Tuning a minibinder against a bacterial plasmid stabilization protein

An aspartate at the start of a helix places a negative charge at one end of the binding site on our target, a bacterial plasmid stabilization protein. From there the site runs across two helices to a strand bearing a phenylalanine and a proline.

The target sequence, possibly one domain of the full protein, is: MYKIFPYKKAVKYYESLDDKTAKRVNNAIEAISKNPFEGAHIKRLRGTHEGKYRYAVGDLRIVYRVNAEDKTILIEAIGPRGDIYK

The starting design, a 94-residue minibinder, is: MTEEEEYKKAAEDFYMEYLIEQRKKMVEILKKYSSKLSSKQIKKLKKELFKVKRKRGRKMLKNPELVSTKKGQKKFQKEVAKELERIVKKAANQ

The two are predicted to dock like this:
Amino acid sequence: MYKIFPYKKAVKYYESLDDKTAKRVNNAIEAISKNPFEGAHIKRLRGTHEGKYRYAVGDLRIVYRVNAEDKTILIEAIGPRGDIYK
Amino acid sequence: MTEEEEYKKAAEDFYMEYLIEQRKKMVEILKKYSSKLSSKQIKKLKKELFKVKRKRGRKMLKNPELVSTKKGQKKFQKEVAKELERIVKKAANQ
Repeated sequence: MYKIFPYKKAVKYYESLDDKTAKRVNNAIEAISKNPFEGAHIKRLRGTHEGKYRYAVGDLRIVYRVNAEDKTILIEAIGPRGDIYK
Repeated sequence: MTEEEEYKKAAEDFYMEYLIEQRKKMVEILKKYSSKLSSKQIKKLKKELFKVKRKRGRKMLKNPELVSTKKGQKKFQKEVAKELERIVKKAANQ
């Protein structure tokens, strides 16, 4: 299982969520920790975000990088689909 | 890798678990006292509890030896939860 470390921006957004949505995000983080590379909700990003992944949670996206050497997932952002890549 | 670097890594590895578990605890605590709290009080309390969680989380990251063992992690989680409940209980009894 991979360990998760969220950036400050991701923590702030997580704390802004209602409890139902936060529970869905908690489940997503657990899924990412078990397999960060593959799954129906996971897409590898290209271009300016090369080397990053996103996990889809309804209209939200979790953007992360994987440090395989340390088995650590760095959650860079959580936010709405339309805004997360800006 | 030095002992200080190992402590820091262990604390960082624990941090997301800390955030998730304490949010679950906040929900449980607020529900426990919800019959004694208005919706306005609950909204205000949530903001205050998140501030406490964040302050305790930052302190843990700066003093990583506190959570370098599973026993220390459990103690730290328990201490934070007690602080959160004390705050909610005080508000509920006013």

The binder's first helix makes most of the contacts, and its second helix supplies the rest. Nothing here is measured in a lab: both the structures and the effect of each mutation come from computation. Each round mutates the working design, meaning the best one so far, and is compared with it.

1. What happens when E12D, D13A and R23D enter the first helix together? Binder E12 rests against target F5, and binder D13 against target K3. Binder R23 forms a salt bridge with target D19, hydrogen bonds to the backbone of target Y14 and L17, and lies against target Y14 and A22. Predicted binding is far weaker, and the binder can no longer be placed with confidence. An aspartate facing target D19 would plausibly be repelled, but this round cannot separate the three mutations.

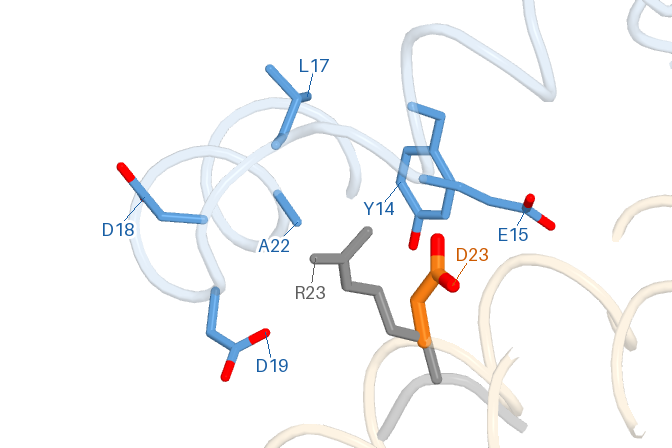
R23D is overlaid on the earlier design's pose, with the old side chain in gray, the new one in orange, and target Y14, E15, L17, D18, D19 and A22 in blue. In every panel, a dashed line is a polar contact in that particular model; the discussion ignores those that don't recur across predictions.

2. How does the combination K9R, E12Q and I20L fare? In the first helix, binder K9 touches target D70 and hydrogen bonds to target T72, while binder E12 meets target F5 and binder I20 meets target N26. The calculation strongly disfavors it and finds no reliable arrangement of the complex. Each swap is chemically mild, and without trustworthy contacts we cannot tell which one matters.

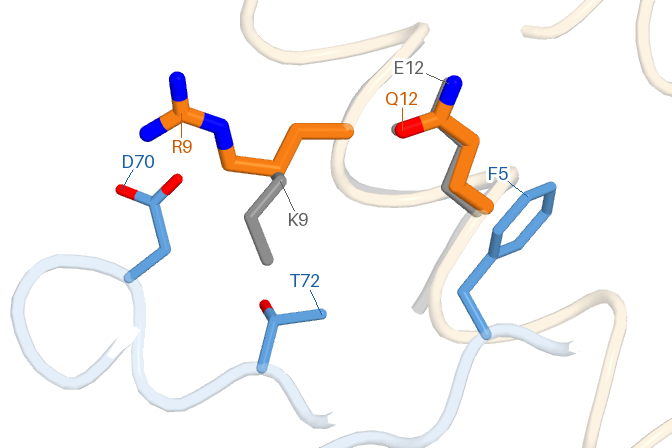
K9R and E12Q are overlaid on the earlier design's pose beside target F5, D70 and T72.

3. What does R58D do, reversing a charge on the binder's second helix where the arginine has no lasting contact with the target? It makes predicted binding far stronger, and it joins the working design. The aspartate has no steady partner either, so direct contacts do not explain the gain. One possibility is electrostatic: this stretch of the binder is crowded with lysines and arginines, and an acid may ease repulsion within the helix or with lysines on the target.

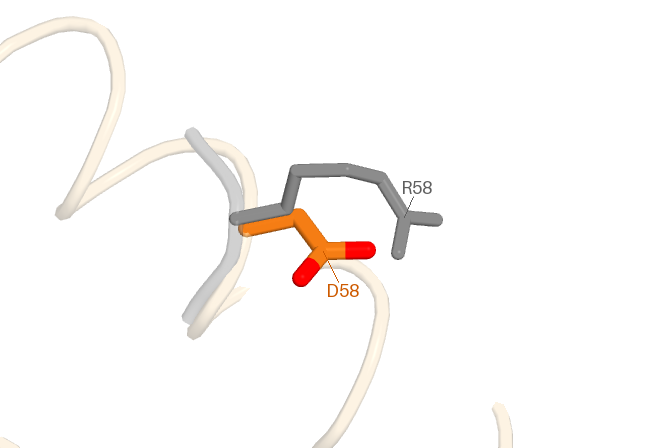
R58D is shown with no target residue near enough to draw.

4. What follows from K9S, Q22M and K59E? Binder K9 lies against target D70, while Q22 in the binder's first helix and K59 in its second have no regular partners on the target. Predicted binding becomes much weaker. None of the new side chains keeps a contact with the target. The lost touch on target D70 makes K9S the natural suspect, although the other mutations could contribute.

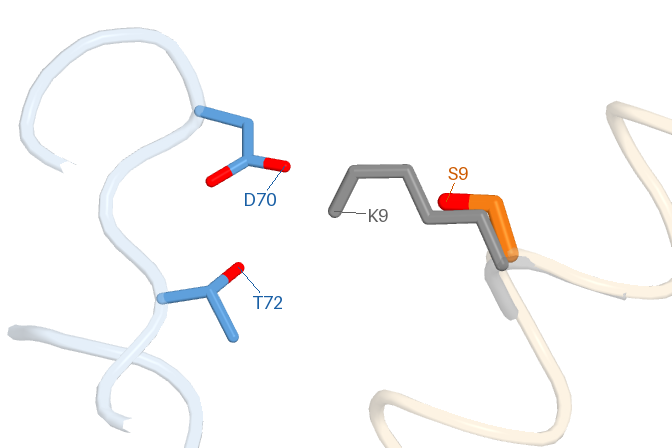
K9S appears with target D70 and T72.

5. What is the effect of R23A alone, which trims the arginine that reaches target Y14, L17, D19 and A22? The variant is heavily disfavored by the calculation, and its position on the target becomes uncertain. Alanine can neither pair with a carboxylate nor offer side-chain hydrogen bonds to the target backbone. Because this is a single mutation, we can reasonably infer that binder R23 is an anchor.

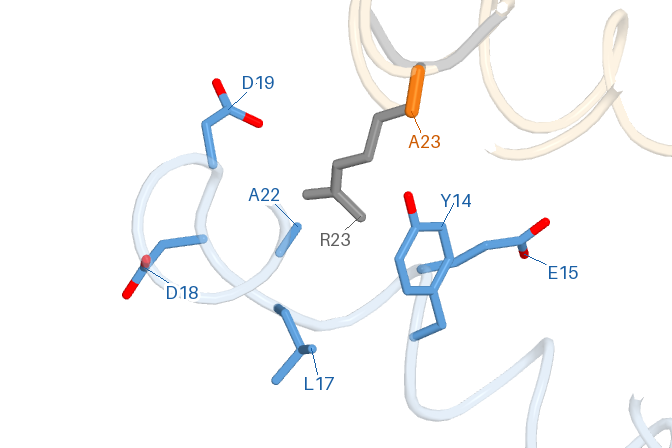
R23A is overlaid on the earlier design's pose among target Y14, E15, L17, D18, D19 and A22.

6. How does the design respond to F50N, which replaces a second-helix ring lying against target E15 with a small amide? Predicted binding is about the same, so the working design keeps its phenylalanine. The asparagine still touches target E15, though the salt bridge from binder K46 to target D19 disappears. Contact with this glutamate apparently does not require an aromatic ring.

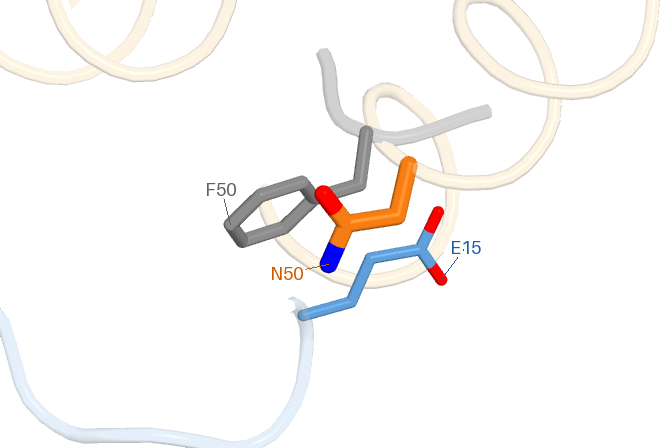
F50N is shown next to target E15.

7. What comes of K46R, exchanging one positive side chain for another where the second helix forms a salt bridge with target D19? The calculation favors it, and K46R is carried forward alongside R58D. The arginine makes the same salt bridge, so no new partner accounts for the gain. Its longer reach and flat guanidinium group may simply meet the carboxylate with better geometry.

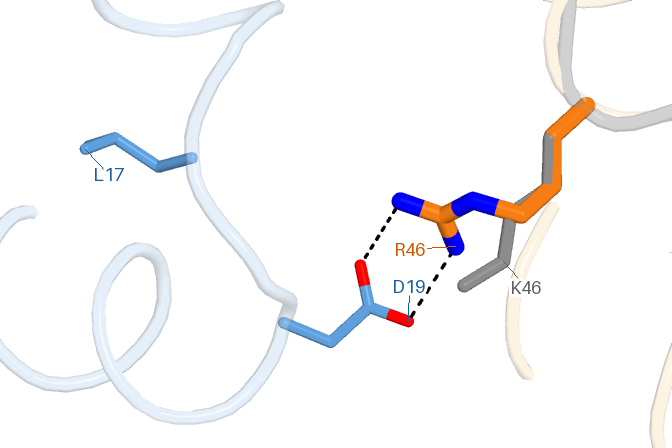
K46R appears beside target L17 and D19.

8. Where do E12S, L19K and I20V take the design? The original residues, all in the first helix, touch target F5, V11 and N26 respectively. Predicted binding is far weaker, with no dependable placement of the binder. Putting a charge against a valine and shortening the neighboring isoleucine could both loosen the middle of the interface, but the loss cannot be assigned to any one mutation.

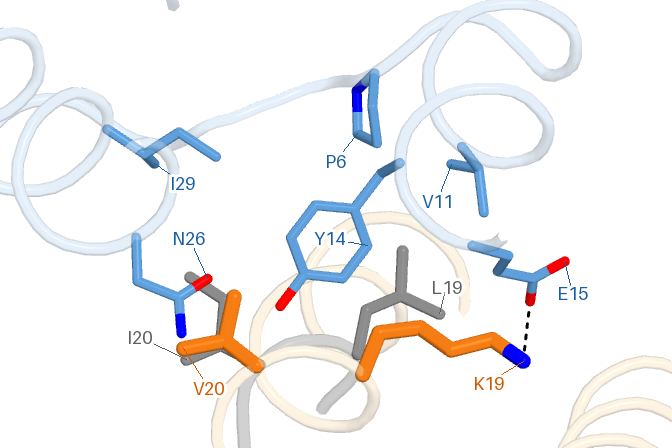
L19K and I20V are shown with target P6, V11, Y14, E15, N26 and I29.

9. What does K9S do by itself? In the current working design, this lysine hydrogen bonds to target T72. The calculation strongly disfavors the change. Serine holds no steady contact, probably because it is too short to reach target D70 and T72, and it lacks a charge to complement that aspartate. This suggests that K9S could have been enough to cause the loss in round 4.

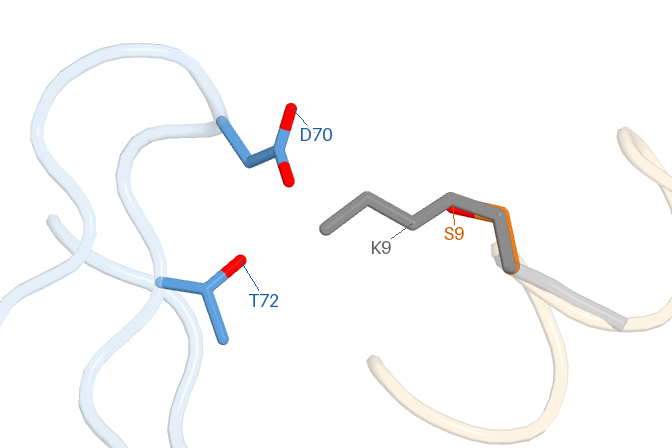
K9S is drawn near target D70 and T72.

10. How does L19F play out, putting a larger hydrophobic side chain where the first-helix leucine meets target V11? Predicted binding is much weaker. The phenylalanine still touches target V11, so the contacts alone give no explanation. A reasonable inference is that a broad, rigid ring fits this space less well than leucine does.

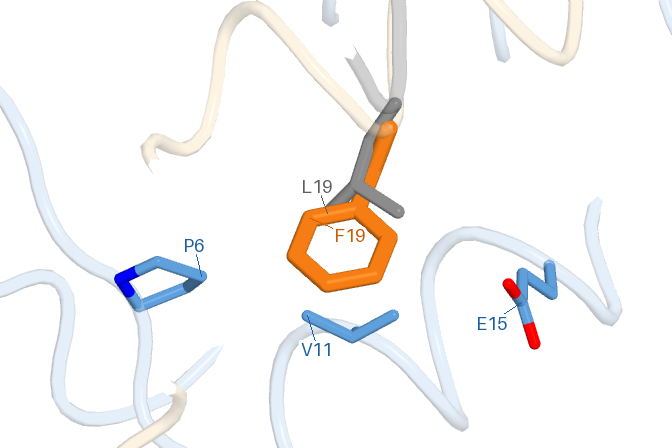
L19F is shown with target P6, V11 and E15.

11. What happens with R46H, at the arginine that pairs with target D19? This variant is disfavored by a wide margin in the calculation. Histidine touches target D19 and hydrogen bonds to it, but the salt bridge is gone. Elsewhere, binder Y15 leaves target F5 and P6, binder M16 and I20 pick up target Y14 and I29 respectively, and binder K53 forms a salt bridge with target E15. A shorter, mostly neutral side chain seems to give up the charge pairing and let the binder shift.

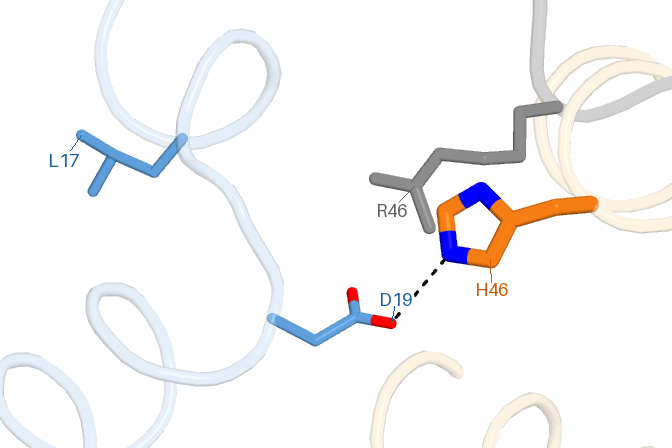
R46H is drawn beside target L17 and D19.

12. What is the joint effect of E12R, S39K and F50N? Binder E12 rests on target F5, binder S39 in the second helix has no consistent target contact, and binder F50 lies against target E15. Predicted binding is stronger, and all three enter the working design. Binder R12 and N50 keep their predecessors' partners, binder K39 finds none, and binder V27 loses its touch on target D19. F50N made little difference earlier, which hints at the other two mutations, but neither is tested alone and the contacts do not explain the gain.

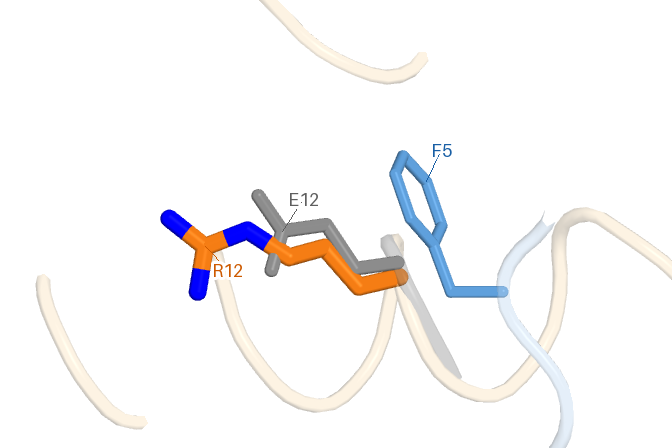
E12R is shown next to target F5.

13. What does N50K bring, placing a positive charge where the binder's asparagine touches target E15? The calculation disfavors it. The lysine stays against target E15 and hydrogen bonds to its backbone, but forms no salt bridge. Binder M16 gains a contact with target Y14, while binder L61 loses the one it has with target F5 in the working design. The second helix may be shifting at the cost of that hydrophobic contact.

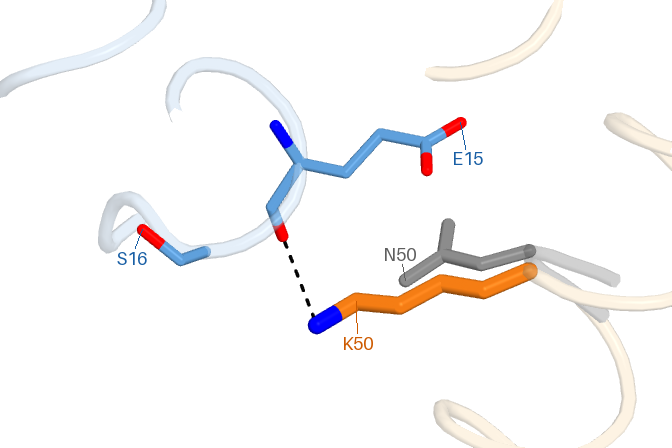
N50K appears with target E15 and S16.

14. How does L19K fare on its own, at the leucine that sits against target V11? Predicted binding is weaker. The lysine still touches target V11 and adds a salt bridge with target E15, and binder I20 reaches target I29, but binder L61 again parts from target F5. The new charge pair probably fails to repay the loss of leucine's snug, nonpolar fit.

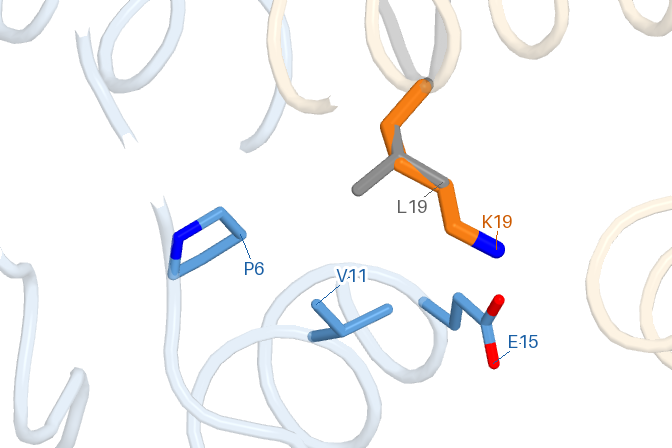
L19K is drawn with target P6, V11 and E15.

15. What about K9R alone, at the lysine now resting against target D70? The calculation has no real preference, and the working design keeps lysine. Arginine preserves the contact and adds a hydrogen bond to the backbone of target D70. Set beside the serine result, this suggests that length and positive charge are what count here, and that either basic residue supplies them.

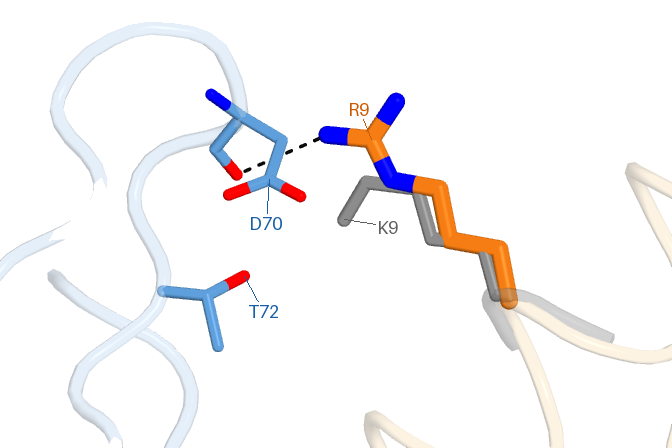
K9R is shown near target D70 and T72.

16. What results from Y15M, which replaces the first-helix tyrosine covering target F5 and P6? Predicted binding is essentially unchanged, and the tyrosine stays. Methionine lies against the same target residues. This patch seems to call for a sizable nonpolar surface, with no particular need for the ring or its hydroxyl.

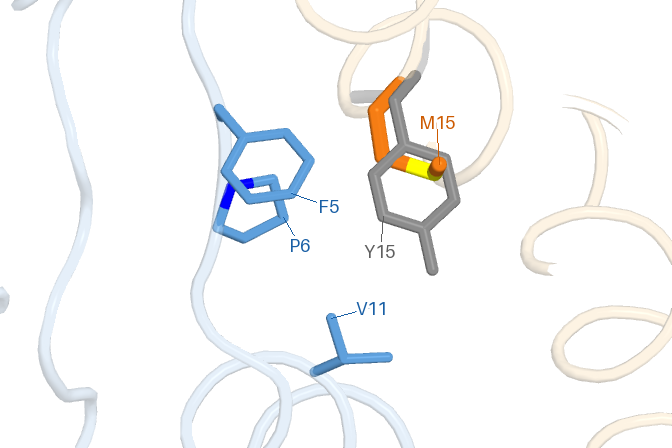
Y15M appears beside target F5, P6 and V11.

17. How do T2N, K44R and D58E affect the design? Binder T2, in a loop at the start of the chain, and K44, in its second helix, make no sustained target contact, while binder D58 only grazes target K8. The variant comes out about level in the calculation and is not adopted. The longer glutamate forms a salt bridge with target K8, and the other new residues remain without partners. Either acid appears acceptable at binder position 58, though effects could be cancelling within the group.

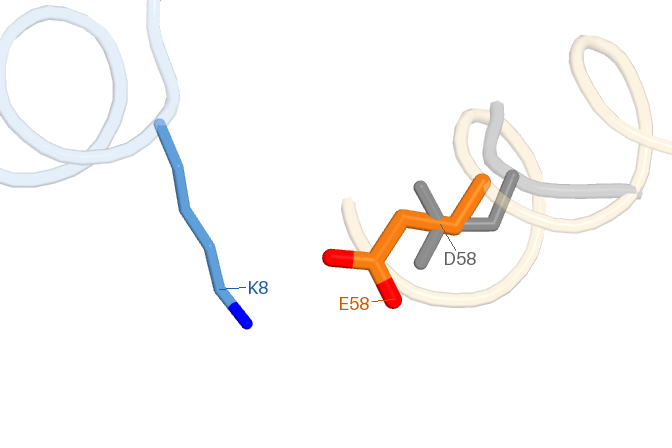
D58E is shown with target K8.

18. What does I20E do, putting an acid where the first-helix isoleucine leans on target N26? Predicted binding is far weaker. The glutamate finds no stable contact, binder M16 loses target I29, and binder R23 loses its hydrogen bonds to the backbone of target Y14 and L17. Meanwhile binder K53 gains a salt bridge with target E15, and binder R54 settles against target V11 and K12. A charge in this spot probably pushes the first helix out of position and disturbs the arginine anchor.

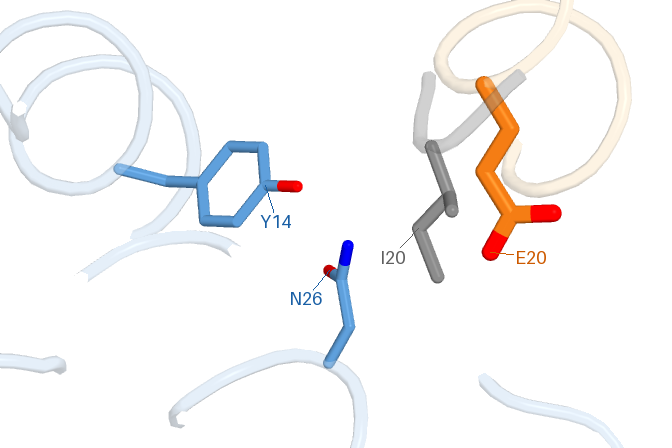
I20E is drawn beside target Y14 and N26.

The best design overall is the working design from round 12. It carries E12R, S39K, K46R, F50N and R58D, its modelled interface is confident, and its predicted binding is far stronger than that of the start.

Its sequence is: MTEEEEYKKAARDFYMEYLIEQRKKMVEILKKYSSKLSKKQIKKLRKELNKVKRKRGDKMLKNPELVSTKKGQKKFQKEVAKELERIVKKAANQ

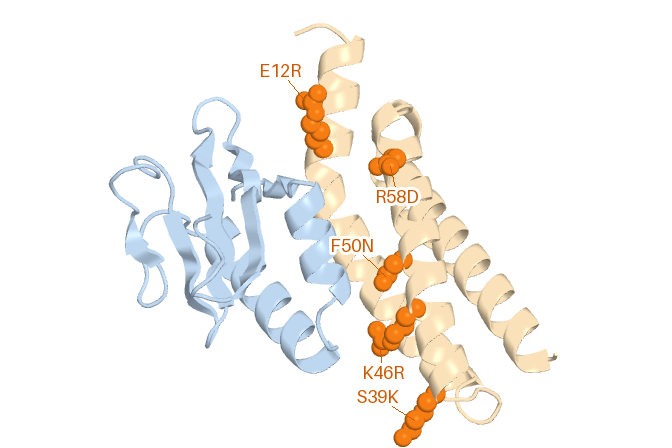
The whole final complex is shown with the target in pale blue, the binder in pale orange, and the side chains that differ from the start as orange spheres.

What, then, does this target want from a binder? The predictions favor arginines at binder positions 23 and 46, both paired with target D19, with the first also hydrogen bonding to the target backbone. At the other end of the site, they favor a long, positive side chain at binder position 9, either lysine or arginine, reaching toward target D70.

Between those ends, the predictions favor a nonpolar face on the first helix: leucine at 19 against target V11, isoleucine at 20 against target N26, and tyrosine or methionine at 15 over target F5 and P6. On the second helix, they prefer an acid to arginine at 58 and accept asparagine or phenylalanine at 50. The final model also has binder M16 against target I4, P6 and I29, binder R12 and L61 against target F5, binder D13 against target K3, and binder R54 paired with target E15, though no round isolates their contributions.

The changes to avoid, by these calculations, are short side chains at binder positions 9 and 23, histidine at 46, phenylalanine or lysine at 19, glutamate at 20, and lysine at 50. An added salt bridge or hydrogen bond does not by itself make predicted binding stronger, so judge each one by what the rest of the interface keeps.